The binder covered a largely hydrophobic patch on bacterial Recombinase A, made up of an exposed β-strand edge and the helices and loops around it, with charged residues along the rim. All structures and binding outcomes described here were computed, not measured.

Target sequence: MIATLQHSGVSSTPRWNDFGHANELLTLAPGQIAGLSGIPGSGLTRIGLSLLAPYALRGPLVYIDVRGWASPMAAWEMGIEPERFVVVRSNDIVSWGRIVATLLDGVRGVYAEVPTGLRDQVLYRLAALARTKRTPLVLRPVSGKLPSGVAYLNLEAREVLWEGTEAGHGSLTNRRTCLVASGRATRGMVRTIEVEDDGTNDLRVVPHLGARTTGPDMGRIRAG

Starting minibinder: MLKFIDTDPSGDSKEYEAEYRLKNGKLVEFPLAGKDEDEARRNAERFARVLGAEIVSLRLVED

Computed backbone of the complex, before any changes:
């Protein structure tokens, strides 16, 4: 992602994008690896696909489905053309590493669920290969976290908050996910960001970018 | 339409091994599932398009 971080003909349209820092944590350059962890229902799949969505404009993305939960709706919600999004079902640790390695040679981006029982060395080799091939790789362990040093950016979902549904009106509106970011992307610091998902194709970073109104930065901070 | 490629056999599916030649000339092997050779070949062809590759061979894996 050499000189592309912000200036590929970009206009100044998004006002909250002016706060930049959290948006930088939610980007992934060619060959960088992101690790996602946290409970189901925390929006991690949308977050992971949003990291890869820019690459879908130039070729296919592949999603490695270990748990069997992949849904076509996730790709559509992120604006990825269905013809550029392929799901590969694989839960066999013997073949999984070879499948991912083959894909890193041929596709524009890989989102891979990581099966349990996999040796750490497989992940370190895949990280090195992704860097060499300049293919962005999102890794989501079925359980637990990636070994240290595999990912450039680690995002851990710690809390999920729902807004707009508390009055029993039956309308689901917004999900805020509290992410803890770490790794080389944060230069060794642990940083907390909140991401809001309001059902559109856009994810918003709340603590630095969610203040579109001049209202209070309500509840962006929890004890943590 | 969203495409699914199964790599592990389940139920009455069998395991096949497809060999591909990638655009850079590298040969790779990839497991695929299929109930028979026709289904396995359709899956192999779908994956070849994803990789931008040519199928070199497709064989049934025994044991």
């Amino acid at each position: 992602m050499i000189a592309t971080l912000q200036h590929s003909g970009v206009s100044s349209t998004p006002r909250w994008n002016d706060f930049g820092h959290a948006n930088e944590l939610l980007t992934l350059a060619p060959g960088q690896i992101a690790g996602l962890s946290g409970i189901p229902g925390s929006g991690l799949t949308r977050i992971g696909l949003s990291l890869l969505a820019p690459y879908a404009l130039r070729g296919p993305l592949v999603y490695i489905d270990v748990r069997g939960w992949a849904s076509p709706m996730a790709a559509w919600e992120m604006g990825i053309e269905p013809e550029r999004f392929v799901v590969v079902r694989s839960n066999d640790i013997v073949s999984w590493g070879r499948i991912v390695a083959t894909l890193l040679d041929g596709v524009r981006g890989v989102y891979a669920e990581v099966p349990t029982g996999l040796r750490d060395q497989v992940l370190y080799r895949l990280a090195a290969l992704a860097r060499t091939k300049r293919t962005p790789l999102v890794l989501r362990p079925v359980s637990g976290k990636l070994p240290s040093g595999v990912a450039y950016l680690n995002l851990e979902a710690r809390e999920v908050l729902w807004e707009g549904t508390e009055a029993g009106h039956g309308s689901l509106t917004n999900r805020r996910t509290c992410l803890v970011a770490s790794g080389r992307a944060t230069r060794g610091m642990v940083r907390t960001i909140e991401v809001e998902d309001d059902g559109t194709n856009d994810l918003r970073v709340v603590p630095h970018l969610g203040a579109r109104t001049t209202g209070p930065d309500m509840g962006r901070i929890r004890a943590g | 339409m969203l495409k699914f490629i199964d790599t592990d056999p389940s139920g009455d599916s069998k395991e096949y091994e497809a060999e591909y030649r990638l655009k850079n000339g590298k040969l790779v092997e990839f497991p695929l599932a299929g109930k028979d050779e026709d289904e396995a070949r359709r899956n192999a062809e779908r994956f070849a398009r994803v990789l931008g590759a040519e199928i070199v061979s497709l064989r049934l894996v025994e044991d």

The binder's first strand paired with the target's edge, with Lys3, Ile5 and the adjoining loop residue Thr7 making backbone hydrogen bonds to target Val87 and Arg89. Binder Val28, Phe30 and Pro31 rested on the target helix carrying Ile99 and Thr102. At the rim, binder Asp6, Glu17 and Lys26 formed salt bridges with target Arg89, Arg98 and Asp105, respectively.

## Mutant 1: isoleucine 5 to glutamate

Binder Ile5 lay in the middle of the paired strand, its side chain against target Val86 and Val88. The swap to glutamate seemed to hurt predicted binding, so the starting design stayed. The mutant could not be placed reliably on the target, probably because a carboxylate between valines would give up water without finding a polar partner.

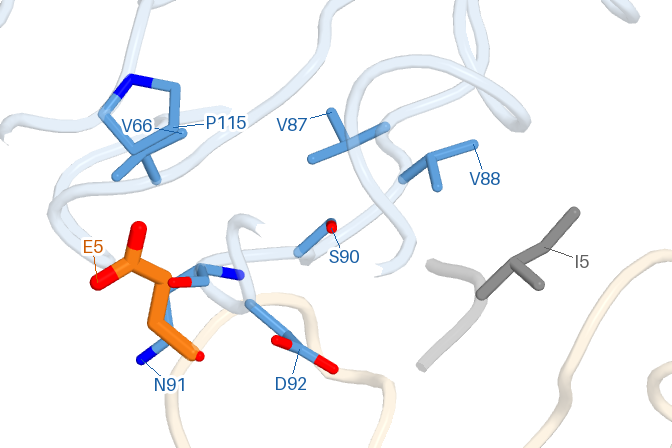
Isoleucine 5 to glutamate, overlaid on the earlier pose near target Val87, Val88 and Ser90, with the old side chain gray, the new one orange and target residues blue. These views use one predicted model apiece and draw its polar contacts as dashes; a bond that most other predictions lack is treated as absent in the text.

## Mutant 2: isoleucine 5 to arginine

This swap put a long, positive side chain where binder Ile5 had met the same valines. In the modelled complex, it was an affinity-reducing change and was dropped. Again, no dependable binding geometry emerged. Since both charges fared poorly, the likely problem was the loss of a hydrophobic fit.

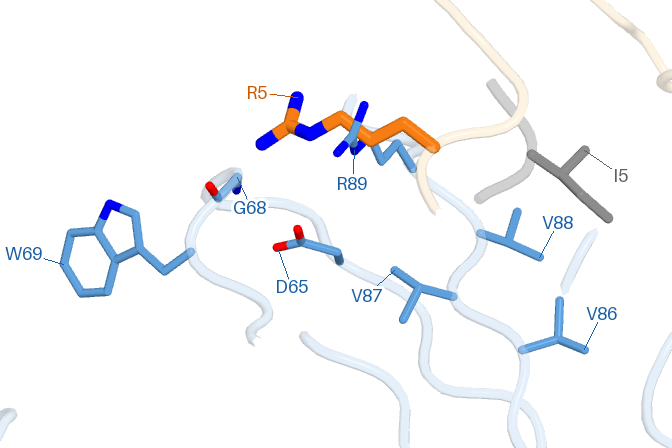
Isoleucine 5 to arginine, overlaid on the earlier pose beside target Trp69 and Val86 through Arg89.

## Mutant 3: leucine 2 to threonine

Binder Leu2, in the loop before the first strand, touched target Pro72, Phe85 and Val87. In simulations of the complex, the threonine mutant was predicted to bind more favorably than the starting design, and it became the best design so far.

Thr2 kept the contacts with target Pro72 and Phe85 and exchanged Val87 for Trp76. It also formed hydrogen bonds to Trp76 and the backbone of target Pro82. Threonine carries both a methyl and a hydroxyl, which probably suited a site where polar groups sat among hydrophobic ones.

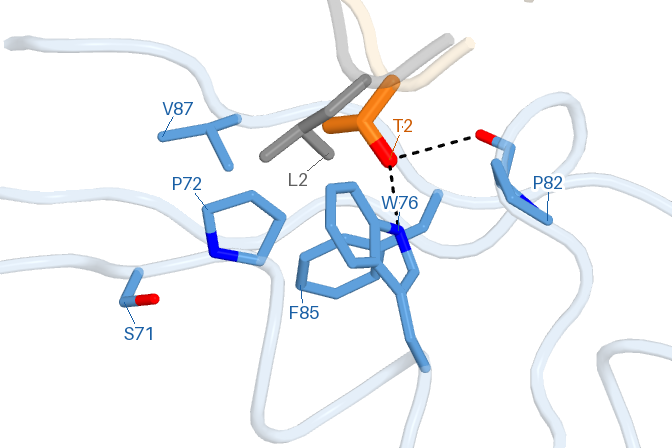
Leucine 2 to threonine, among target Pro72, Trp76, Pro82 and Phe85.

## Mutant 4: methionine 1 to tyrosine

The binder's first residue, Met1, only grazed target Pro82 and Glu83. As I read the prediction, tyrosine was a non-event for binding, and it was not kept. The ring made the same glancing contact, suggesting that the end of the chain had no pocket to fill.

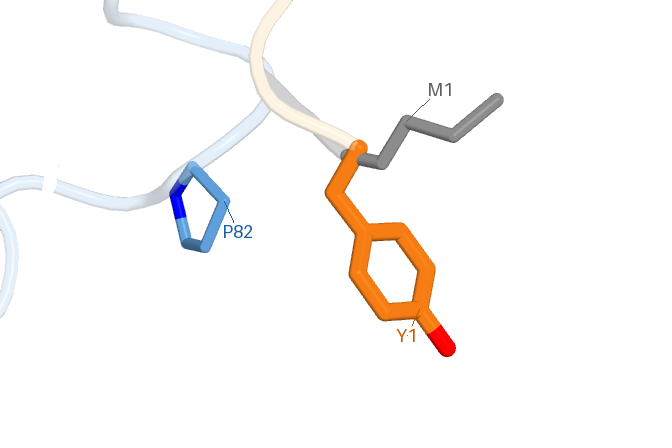
Methionine 1 to tyrosine, near target Pro82.

## Mutant 5: methionine 1 to leucine

Next, a branched aliphatic side chain replaced binder Met1 at the fringe of target Pro82 and Glu83. The swap seemed to do nothing for computed binding, so methionine remained. Leu1 scarcely reached those residues either, which fitted a position contributing little to the interface.

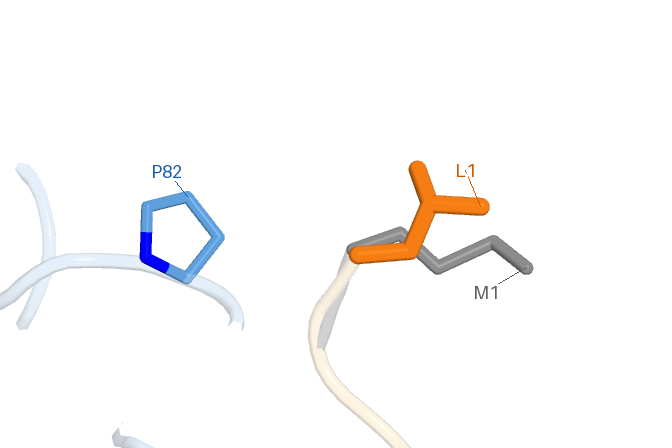
Methionine 1 to leucine, near target Pro82.

## Mutant 6: threonine 7 to glutamate

Binder Thr7 held the backbone of target Arg89 through both its own backbone and its hydroxyl, while leaning on target Ile99. For the modelled complex, glutamate was a strongly affinity-reducing change and was discarded. Its contacts could not be assigned with confidence. Glutamate lacks the hydroxyl donor, and it probably brought too much length and charge into a snug, partly hydrophobic space.

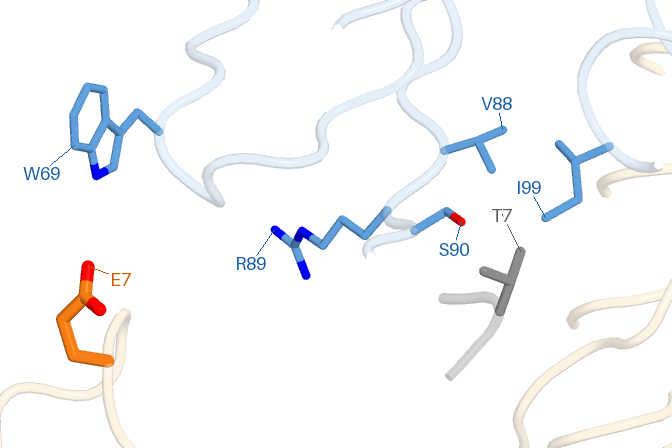
Threonine 7 to glutamate, overlaid on the earlier pose near target Val88, Arg89 and Ile99.

## Mutant 7: phenylalanine 30 to tyrosine

In the best design so far, Phe30 on the binder's third strand nestled among target Val88, Ile99, Thr102 and Leu103. In simulations, the tyrosine mutant was predicted to bind less favorably, and phenylalanine was retained. The mutant's placement was uncertain, but the only chemical difference was a hydroxyl, which may have lacked room or a hydrogen-bond partner in this mostly nonpolar pocket.

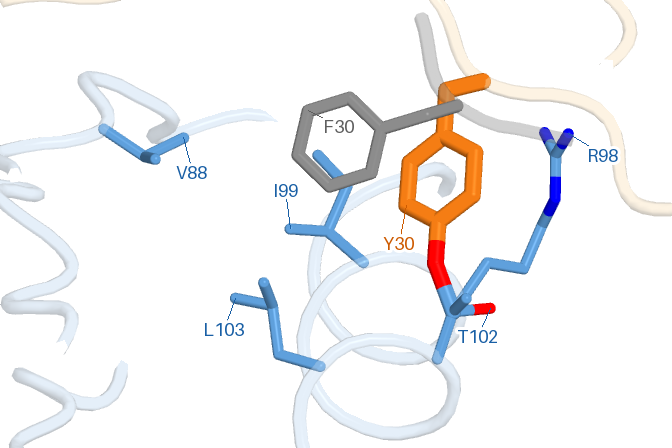
Phenylalanine 30 to tyrosine, with target Val88, Ile99, Thr102 and Leu103.

## Mutant 8: threonine 7 to serine

Serine preserved the hydroxyl with which binder Thr7 bonded to the target's Arg89 backbone, but trimmed the side chain that touched target Ile99. To my eye, the prediction showed a loss for binding, so threonine stayed. There was no trustworthy pose to inspect. The missing methyl probably supplied packing or oriented the hydroxyl, and retaining that hydroxyl may explain why serine cost less than glutamate.

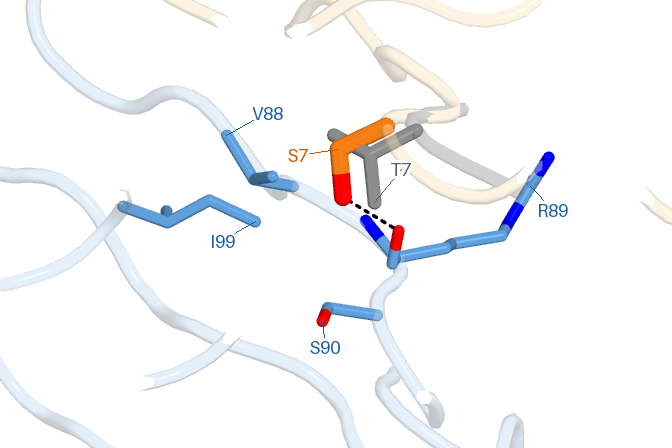
Threonine 7 to serine, beside target Arg89, Ser90 and Ile99.

## Mutant 9: isoleucine 5 to asparagine

Binder Ile5, which in the best design so far touched target Val86 and paired with Val87 and Arg89, was replaced by a neutral amide of similar size. The swap seemed to hurt predicted binding badly and was rejected. The mutant found no convincing position on the target. Polarity, even without charge or extra length, appeared enough to spoil this site.

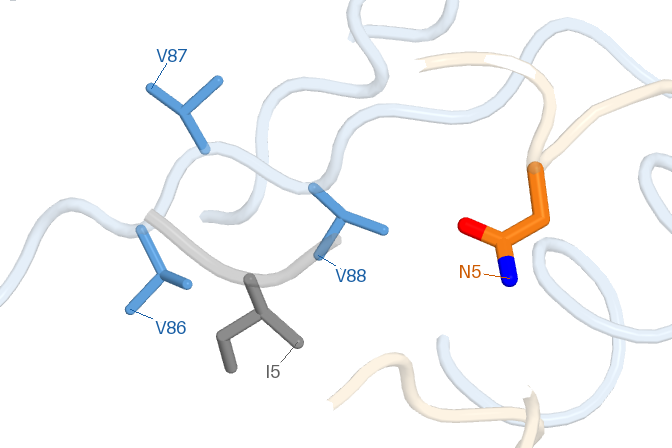
Isoleucine 5 to asparagine, overlaid on the earlier pose along target Val86, Val87 and Val88.

## Mutant 10: glutamate 29 to tyrosine

Glu29, on the binder's third strand, only brushed target Arg98 and Thr102. In the computed complex, tyrosine was an affinity-neutral change and was not carried forward. Tyr29 remained just as marginal. Elsewhere, the salt bridge from binder Glu17 to target Arg98 disappeared, hinting that this pair was not essential.

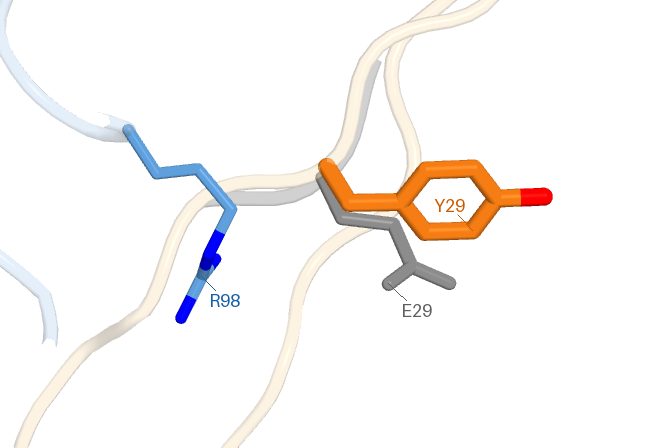
Glutamate 29 to tyrosine, near target Arg98.

## Mutant 11: aspartate 6 to glutamate

Asp6, on the binder's first strand, formed a salt bridge with target Arg89. The glutamate mutant was computed to bind about as favorably as the best design so far, which kept its aspartate. Glu6 preserved the bridge and lay against the arginine, while binder Ile5 regained contact with target Val88. The added contacts brought no clear benefit, perhaps because either acid already supplied the useful charge.

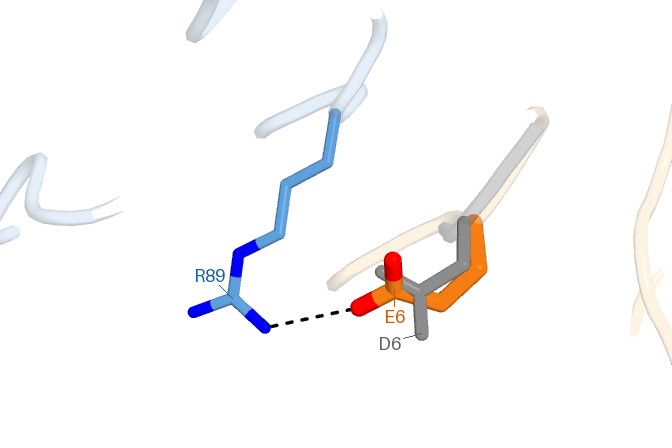
Aspartate 6 to glutamate, beside target Arg89.

## Mutant 12: isoleucine 5 to valine

This swap shortened binder Ile5, which rested on target Val86, by one carbon while keeping it hydrophobic and β-branched. The way I saw it, valine was a loss for predicted binding, and isoleucine stayed. Val5 kept the backbone hydrogen bonds to target Val87 and Arg89 but no longer reached Val86. Together with the polar swaps, this suggested that the position needed both hydrophobicity and sufficient reach.

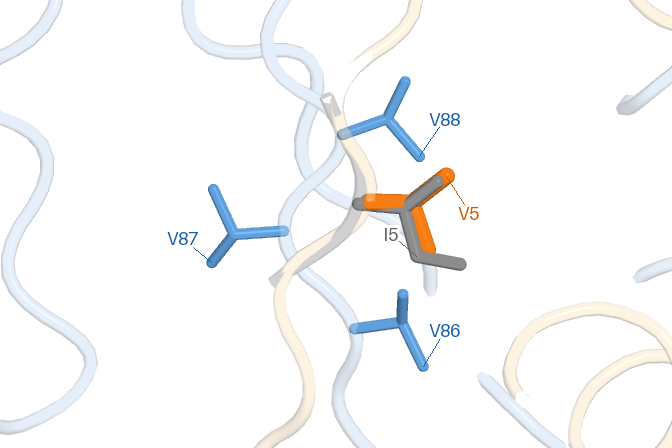
Isoleucine 5 to valine, along target Val86, Val87 and Val88.

## Mutant 13: lysine 3 to methionine

In the best design so far, binder Lys3 made a backbone hydrogen bond to target Val87, but no longer touched Val86 as it had at the start. The swap to methionine seemed to help modelled binding and was carried forward alongside Thr2. Met3 kept the hydrogen bond and settled against target Val86. An uncharged chain of similar length was probably a better cover for that valine.

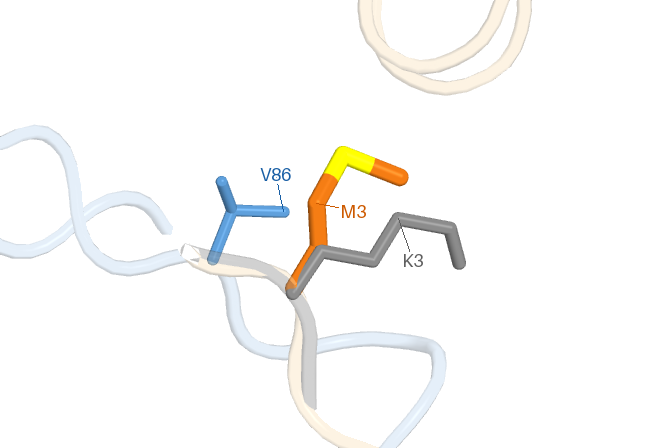
Lysine 3 to methionine, beside target Val86.

## Mutant 14: valine 50 to isoleucine

Val50, in the binder's helix, touched target Pro60 and Val86. For the predicted complex, isoleucine was an affinity-enhancing change, and it joined Thr2 and Met3 in the best design so far.

Ile50 had the same partners, but binder Ile5 now reached target Val88, and binder Phe47 met target Val86. The extra carbon may have tightened the whole hydrophobic cluster.

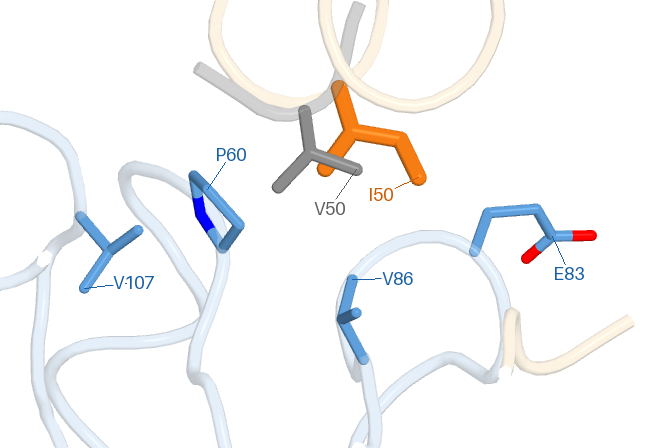
Valine 50 to isoleucine, with target Pro60, Glu83, Val86 and Val107.

## Mutant 15: arginine 46 to lysine

Arg46, also in the binder's helix, had no lasting contact with the target, and lysine preserved its positive charge. In simulations, the mutant was predicted to bind far less favorably than the best design so far, and it was dropped. Lys46 made no consistent contact either, so the interface did not explain the result. Arginine may have supported the binder's own fold, but that remained a guess.

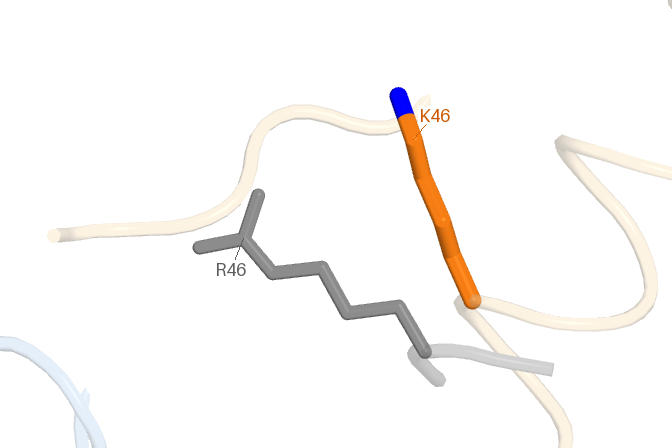
Arginine 46 to lysine, with no target residue near enough to be drawn.

## The final design and what the target favored

The best design overall carried leucine 2 to threonine, lysine 3 to methionine and valine 50 to isoleucine. It was predicted to bind far better than the start, with a confidently modelled interface.

Final sequence: MTMFIDTDPSGDSKEYEAEYRLKNGKLVEFPLAGKDEDEARRNAERFARILGAEIVSLRLVED

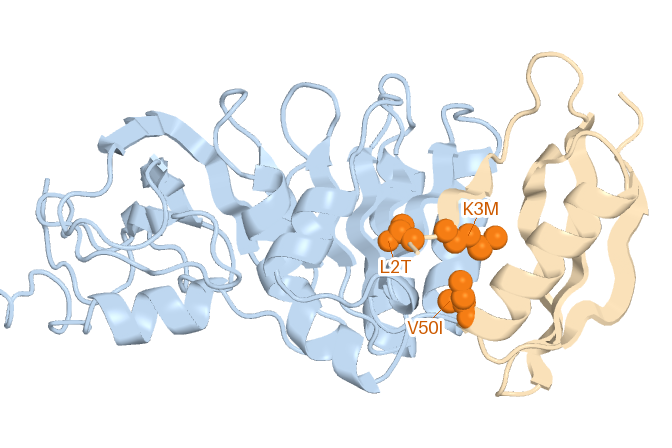
The final complex, with the target pale blue, the binder pale orange and the side chains that differ from the start as orange spheres.

The predictions favored a binder strand paired with target Val87 and Arg89, backed by close hydrophobic packing. Binder Met3, Ile5 and Ile50, joined by Phe47, covered target Val86, while binder Phe30 filled the space beside target Val88, Ile99 and Leu103. At both ends of the strand, binder positions 2 and 7 favored threonine, which could pack and hydrogen-bond at once. Positions 1 and 29 were indifferent to the swaps tried, and position 6 accepted either acid.

For the binder, the predictions argued against a charged, polar or shorter side chain at position 5, serine or glutamate at 7, and a hydroxyl on the ring at 30. They also favored keeping Arg46, even though it had no steady partner on the target.